Rebuilding the face of a small helical binder, one change at a time

The target is a dinitrogenase iron-molybdenum cofactor biosynthesis domain-containing protein from Thermoplasmata.

Target sequence: MKVCIPCESPGGPDAAIATPFEETGVLDYYDVHPDGMFEHTSQMRNCGEATCSDPVDAIVGRKVEVVIVTSLSPSSLMRFHNEGVKVLVTDNPSVRATLDLLASGKLQELTMDRFAELGNNKR

Starting binder, a 72-residue minibinder: NAELDRINRRLVRAADTDAEAFERTFDELDRAYTRLDRAGRASRSWRRFMHRNKRGLRALVKLLRDIAEANN

Every structure described here is a computed model, and whether a change helps, hurts or makes no difference was also judged by computation, not measured in the laboratory.

What happens if a polar residue on the binder's first helix becomes a large aromatic one, N8->F? The change is predicted to stabilize the complex. In the starting design, N8 makes a hydrogen bond to the target's N82, which lies on a helix that also carries M78. F8 gives up that hydrogen bond and rests against both M78 and N82 instead. On the binder's third helix, F49 gains contacts with H81 and M112, and N53 gains one with M112, while D16 loses some of its packing on S75. A likely reason for the gain is that a greasy aromatic ring suits the neighborhood of M78 better than a polar amide does. F8 is carried forward into the working design.

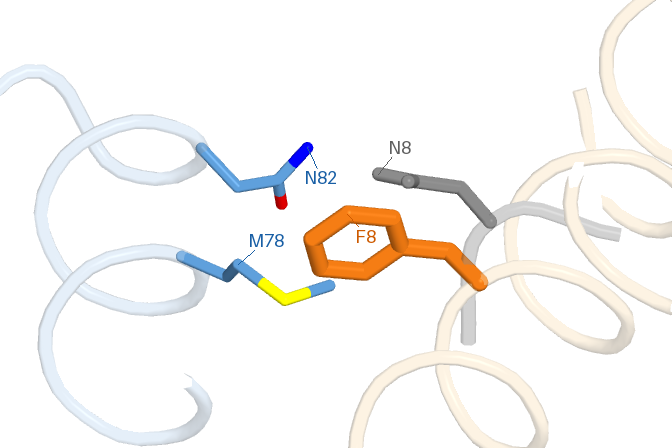
The N8->F change, with the old side chain in gray, the new one in orange and target residues M78 and N82 in blue. In every panel, a dashed line is a polar contact in that particular model; the text follows the consensus of the predictions, so the two can differ.

Can a leucine near the end of the third helix be trimmed by one carbon, L63->V? This variant is a far poorer predicted binder. L63 sits against F115, G119 and N120, all on the target's second contact helix. V63 touches A116 and N120 but no longer reaches F115 or G119. Elsewhere, F49 loses its contact with M112 and L60 loses its contact with M78. The shorter side chain probably fills this stretch of the surface less well. The working design keeps L63.

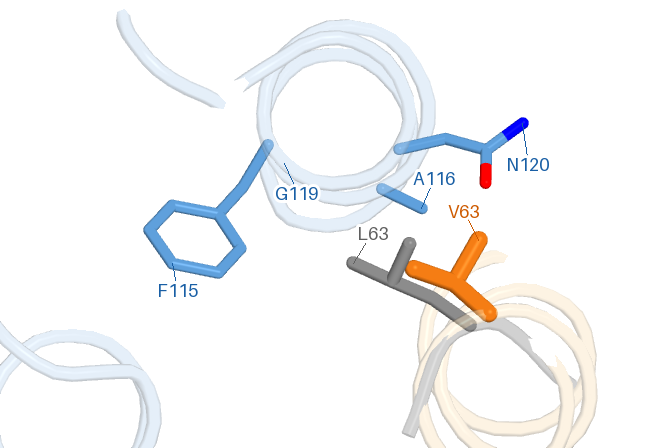
The L63->V change, shown with target residues F115, A116, G119 and N120.

What about the next residue along, L64->T, which swaps a greasy side chain for a smaller one with a hydroxyl? Predicted affinity stays about where it was. L64 is at the margin of the interface, making only slight contact with the target's P74, and T64 makes no lasting contact at all. Small shifts appear nearby: A15 picks up M78 and L60 picks up A116, while V12 lets go of M78. With so little contact at this position to begin with, there is probably little to lose. The change is not adopted, so L64 stays.

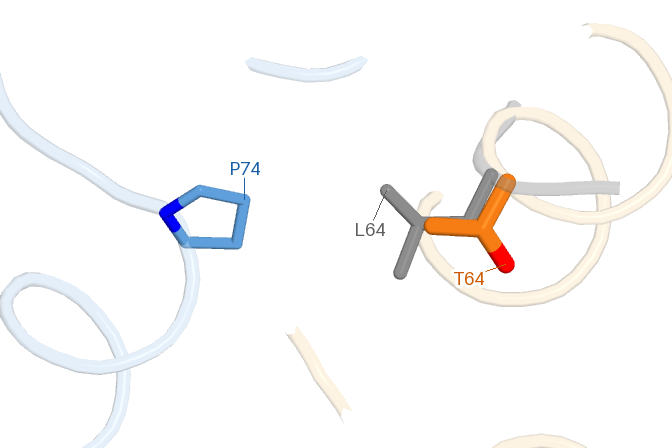
The L64->T change, shown with target residue P74.

How does the second helix respond to a negative charge in place of an aromatic ring, F22->D? The change is predicted to destabilize the complex severely. In the working design, F22 lies against M78, the same methionine that F8 and L11 touch. The model cannot place D22 against the target with any certainty, so its new contacts can't be read. The simplest inference is that a charged carboxylate is a poor partner for a methionine side chain. F22 remains.

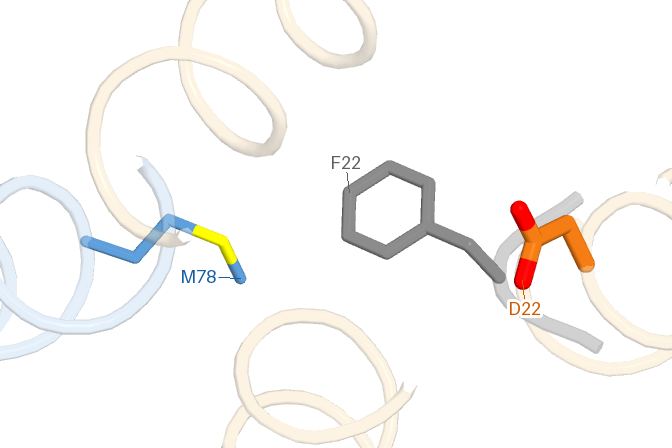
The F22->D change, with the variant laid onto the earlier design's pose and target residue M78 shown.

Can two leucines in the middle of the third helix be altered together, L57->I + L60->E? The pair makes a poorer predicted binder. Before the changes, L57 packs against M78 and M112, and L60 against P74, M78 and F115, so the two help bridge the target's two contact helices. Afterward, I57 has no lasting contact, E60 only grazes M78 and M112, and the binder settles in a different pose. Placing a charge among methionines and a phenylalanine is a plausible cause, but the two changes were made together, so the loss can't be assigned to either one. Both leucines stay.

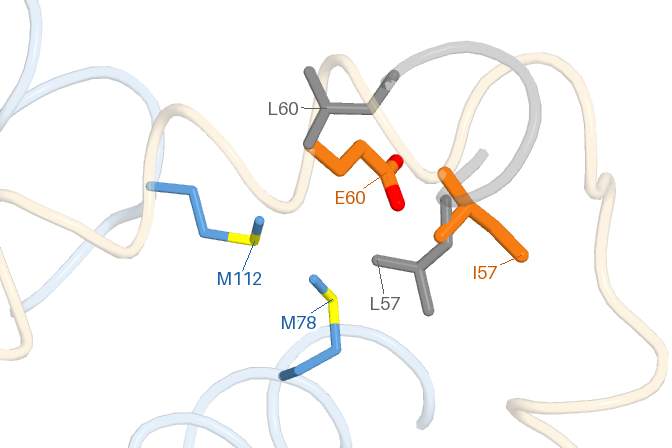
The L60->E and L57->I changes, with the old binder laid onto the new pose and target residues M78 and M112 shown.

Would a larger, aromatic side chain do more at position 53 of the third helix, N53->Y? Predicted affinity falls. N53 rests against M112, and Y53 keeps that contact while adding another with H81. On contacts alone this looks like an improvement, so the contacts don't explain the result. The much greater bulk of tyrosine may carry a cost that they don't show. The working design keeps N53.

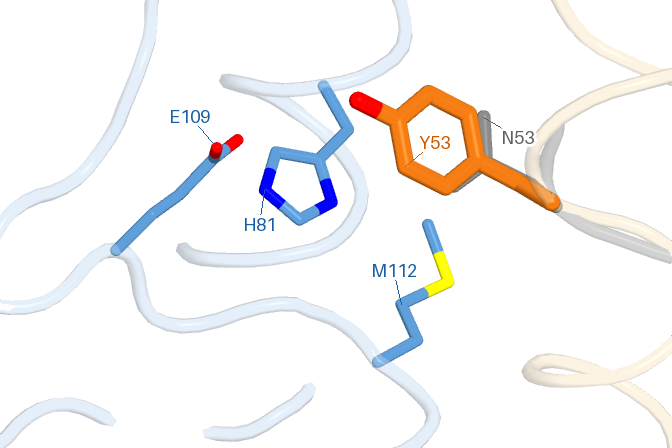
The N53->Y change, shown with target residues H81, E109 and M112.

Next comes a pair in two separate places: what do D16->N + L64->I do together? The double variant is predicted to destabilize the complex. D16, in the loop between the first two helices, uses its side chain to hydrogen-bond both to the backbone of S75 and to the S75 side chain. N16 keeps the side-chain bond and loses the one to the backbone. Meanwhile I64 gives up the faint touch on P74 that L64 had. Losing aspartate's negative charge, and a hydrogen bond with it, is a reasonable suspect, though the paired test cannot confirm it. D16 and L64 both stay.

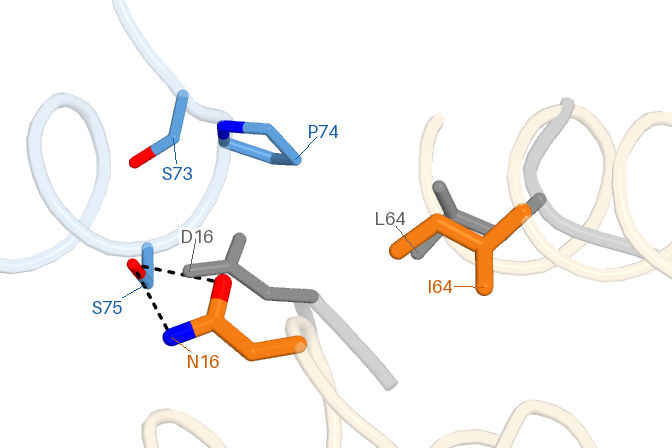
The D16->N and L64->I changes, shown with target residues S73, P74 and S75.

What if the first helix gives up its new aromatic ring while the third helix gains one, F8->S + L60->F? This combination is a far poorer predicted binder. F8 had been packing on M78 and N82, and L60 on P74, M78 and F115. In the variant, neither S8 nor F60 is placed reliably enough for its contacts to be trusted. Serine is small and polar, so it offers M78 little to pack against, while phenylalanine may be too large for the space that L60 fills. Either change could be responsible, or both. The working design retains F8 and L60.

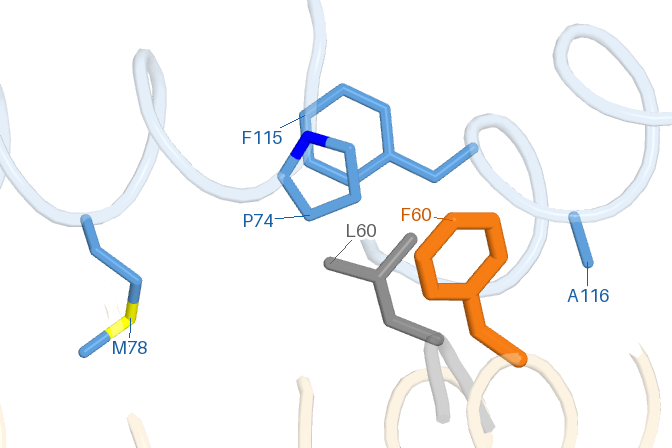
The L60->F change, shown with target residues P74, M78, F115 and A116.

Is there room for the largest side chain of all on the first helix, L11->W? The change is predicted to destabilize the complex strongly. L11 packs on M78, in the same patch that F8 and F22 occupy. The model gives no dependable position for W11, so there is no trustworthy new contact to compare. Since tryptophan is also greasy, size is the likelier problem than polarity. L11 stays in place.

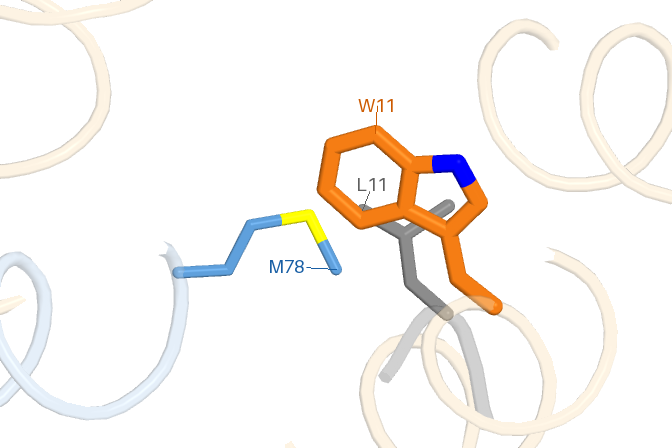
The L11->W change, shown with target residue M78.

What comes of two changes at places that have little or no contact with the target, Y33->S + L64->Q? Together they give a better predicted binder. Y33, on the second helix, has no lasting contact with the target, and neither does S33. L64 barely reaches P74, and Q64 does the same. The visible differences lie elsewhere: A15 gains M78, while D16 gains a hydrogen bond to S73 and renewed packing on S75, against the loss of V12's contact with M78. The firmer hold by D16 may contribute, but the contacts at the changed positions themselves explain nothing, and the credit can't be divided between the two. S33 and Q64 both join F8 in the working design.

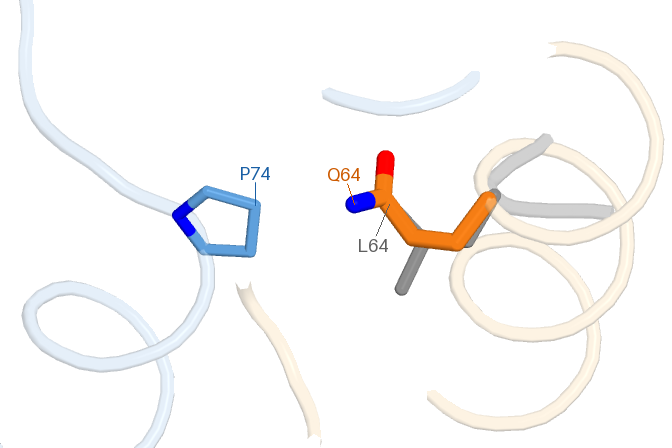
The L64->Q change, shown with target residue P74.

Does the shape of the greasy side chain at position 60 matter, as tested by L60->I? Predicted affinity rises. L60 packs on M78, M112 and F115, whereas I60 keeps M112 and F115 and lets M78 go. That is one contact fewer, so the list of contacts doesn't account for the gain. Isoleucine has the same number of carbons as leucine but branches closer to the backbone, and that shape may simply fit better here. I60 is carried forward.

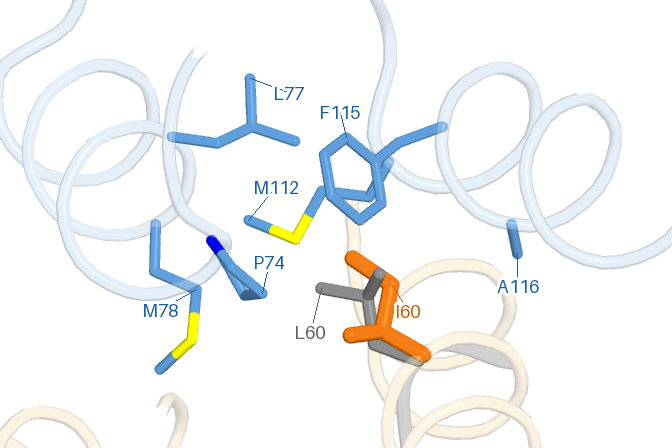
The L60->I change, shown with target residues P74, L77, M78, M112, F115 and A116.

Can position 57 carry a positive charge, L57->K? The variant is a much poorer predicted binder. L57 packs on both M78 and M112, tying the target's two helices together, while K57 only brushes M112. The disturbance spreads: F49 loses N82 and M112, and I60 loses F115, with only a new contact between A15 and P74 in return. A charged side chain probably sits badly between two methionines. The working design keeps L57.

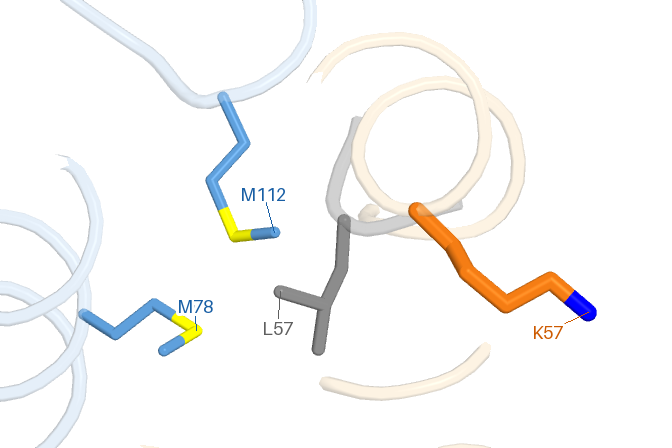
The L57->K change, shown with target residues M78 and M112.

Can a flexible, greasy side chain stand in for an aromatic one on the third helix, F49->M? This change is predicted to destabilize the complex by a wide margin. F49 packs on H81, N82 and M112, reaching both target helices. M49 retains only a slight touch on N82. Methionine is greasy too, so the loss suggests that the broad, rigid ring matters here beyond its dislike of water. F49 stays.

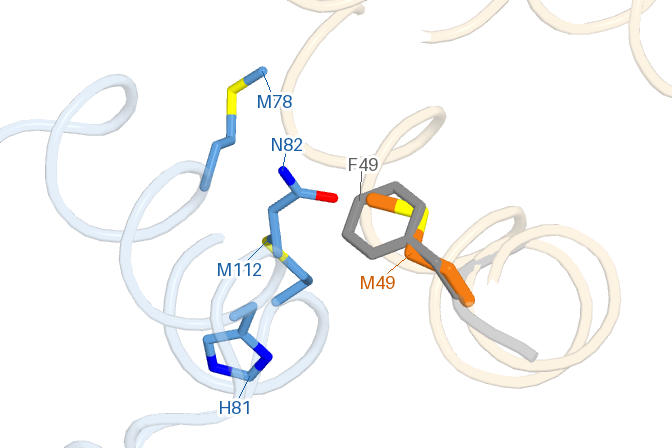
The F49->M change, shown with target residues M78, H81, N82 and M112.

What about a residue that never touches the target, V61->A on the third helix? Predicted affinity drops sharply. Neither V61 nor A61 has lasting contact with the target, yet contacts disappear at other positions: A15 loses M78, D16 loses its hydrogen bond to S73, and F49 loses M112. The effect must therefore be indirect. One possibility is that the smaller alanine weakens packing within the binder itself, though the target contacts can't show this. V61 remains.

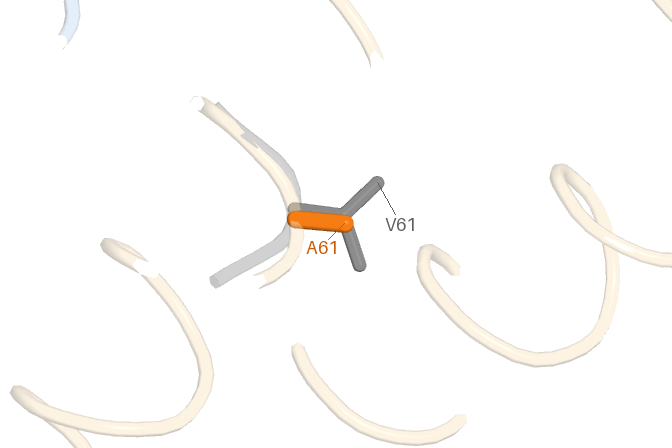
The V61->A change, a position with no target residue close enough to be drawn.

Back on the second helix, does a bigger aromatic ring serve as well as phenylalanine, F22->W? It is a far poorer predicted binder. F22 packs on M78, while the model cannot settle W22 with any assurance. Tryptophan is aromatic and largely greasy, so its extra bulk is the more likely trouble. The working design keeps F22.

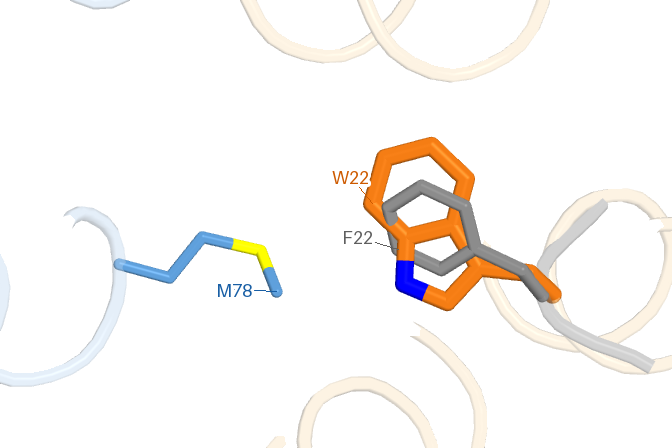
The F22->W change, shown with target residue M78.

And if the ring at the same position is replaced by a smaller, greasy side chain, F22->L? The computed result is essentially unchanged. L22 makes only light contact with M78 where F22 packed against it, and A15 gains a contact with P74. Leucine keeps the greasy character without adding bulk, which may be why it is tolerated. With no clear gain, F22 stays.

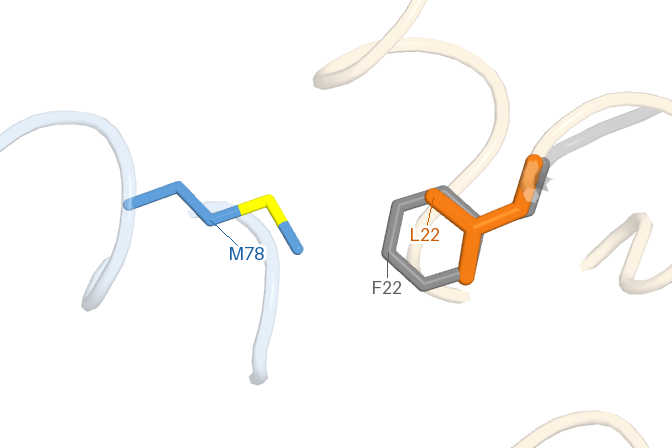
The F22->L change, shown with target residue M78.

The best design overall is therefore the working design as it stands after L60->I. It differs from the start by N8->F, Y33->S, L60->I and L64->Q, and it is predicted to bind far better than the starting design.

Final binder: NAELDRIFRRLVRAADTDAEAFERTFDELDRASTRLDRAGRASRSWRRFMHRNKRGLRAIVKLQRDIAEANN

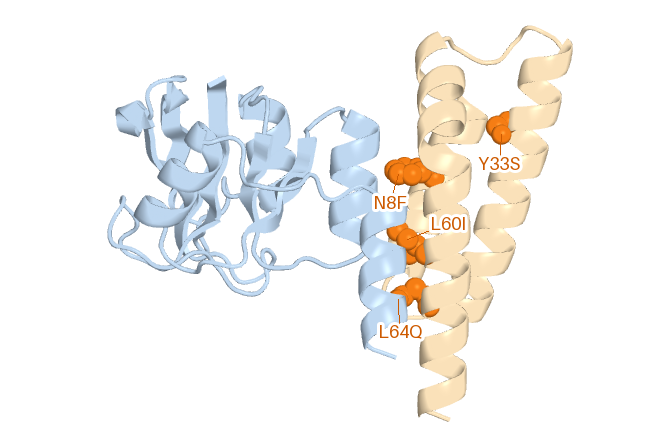
The whole final complex, with the target in pale blue, the binder in pale orange and the side chains that differ from the start as orange spheres.

What does this target want from a binder? The predictions favor a greasy surface laid across two target helices, one presenting M78, H81 and N82, the other M112, F115, G119 and N120. M78 is the hub. Around it, the binder does best with F8, with leucine at 11, and with a medium-sized greasy residue at 22, where phenylalanine and leucine score alike but aspartate and tryptophan fare very badly. Bulk is as much a hazard as charge in this patch.

On the third helix, F49 needs its aromatic ring, L57 should stay greasy and uncharged, and L63 should keep its full length against F115, G119 and N120. Position 60 favors isoleucine over leucine. Glutamate and phenylalanine there appeared only in losing pairs, so the case against them is suggestive, not settled. N53 is better left alone than enlarged to tyrosine.

Polar contacts belong at the rim. D16 hydrogen-bonds to S73 and S75, and the one test of asparagine there, made alongside another change, went poorly. R55 forms a salt bridge with D113, while the backbones of G56 and D66 hydrogen-bond to D113 and R123; none of these three positions was varied, so their importance is untested. Position 64 has little contact and tolerates threonine, while glutamine there came with a gain shared with Y33->S. Finally, V61 is a reminder to protect residues that never meet the target, because the predictions can penalize changes there just as heavily.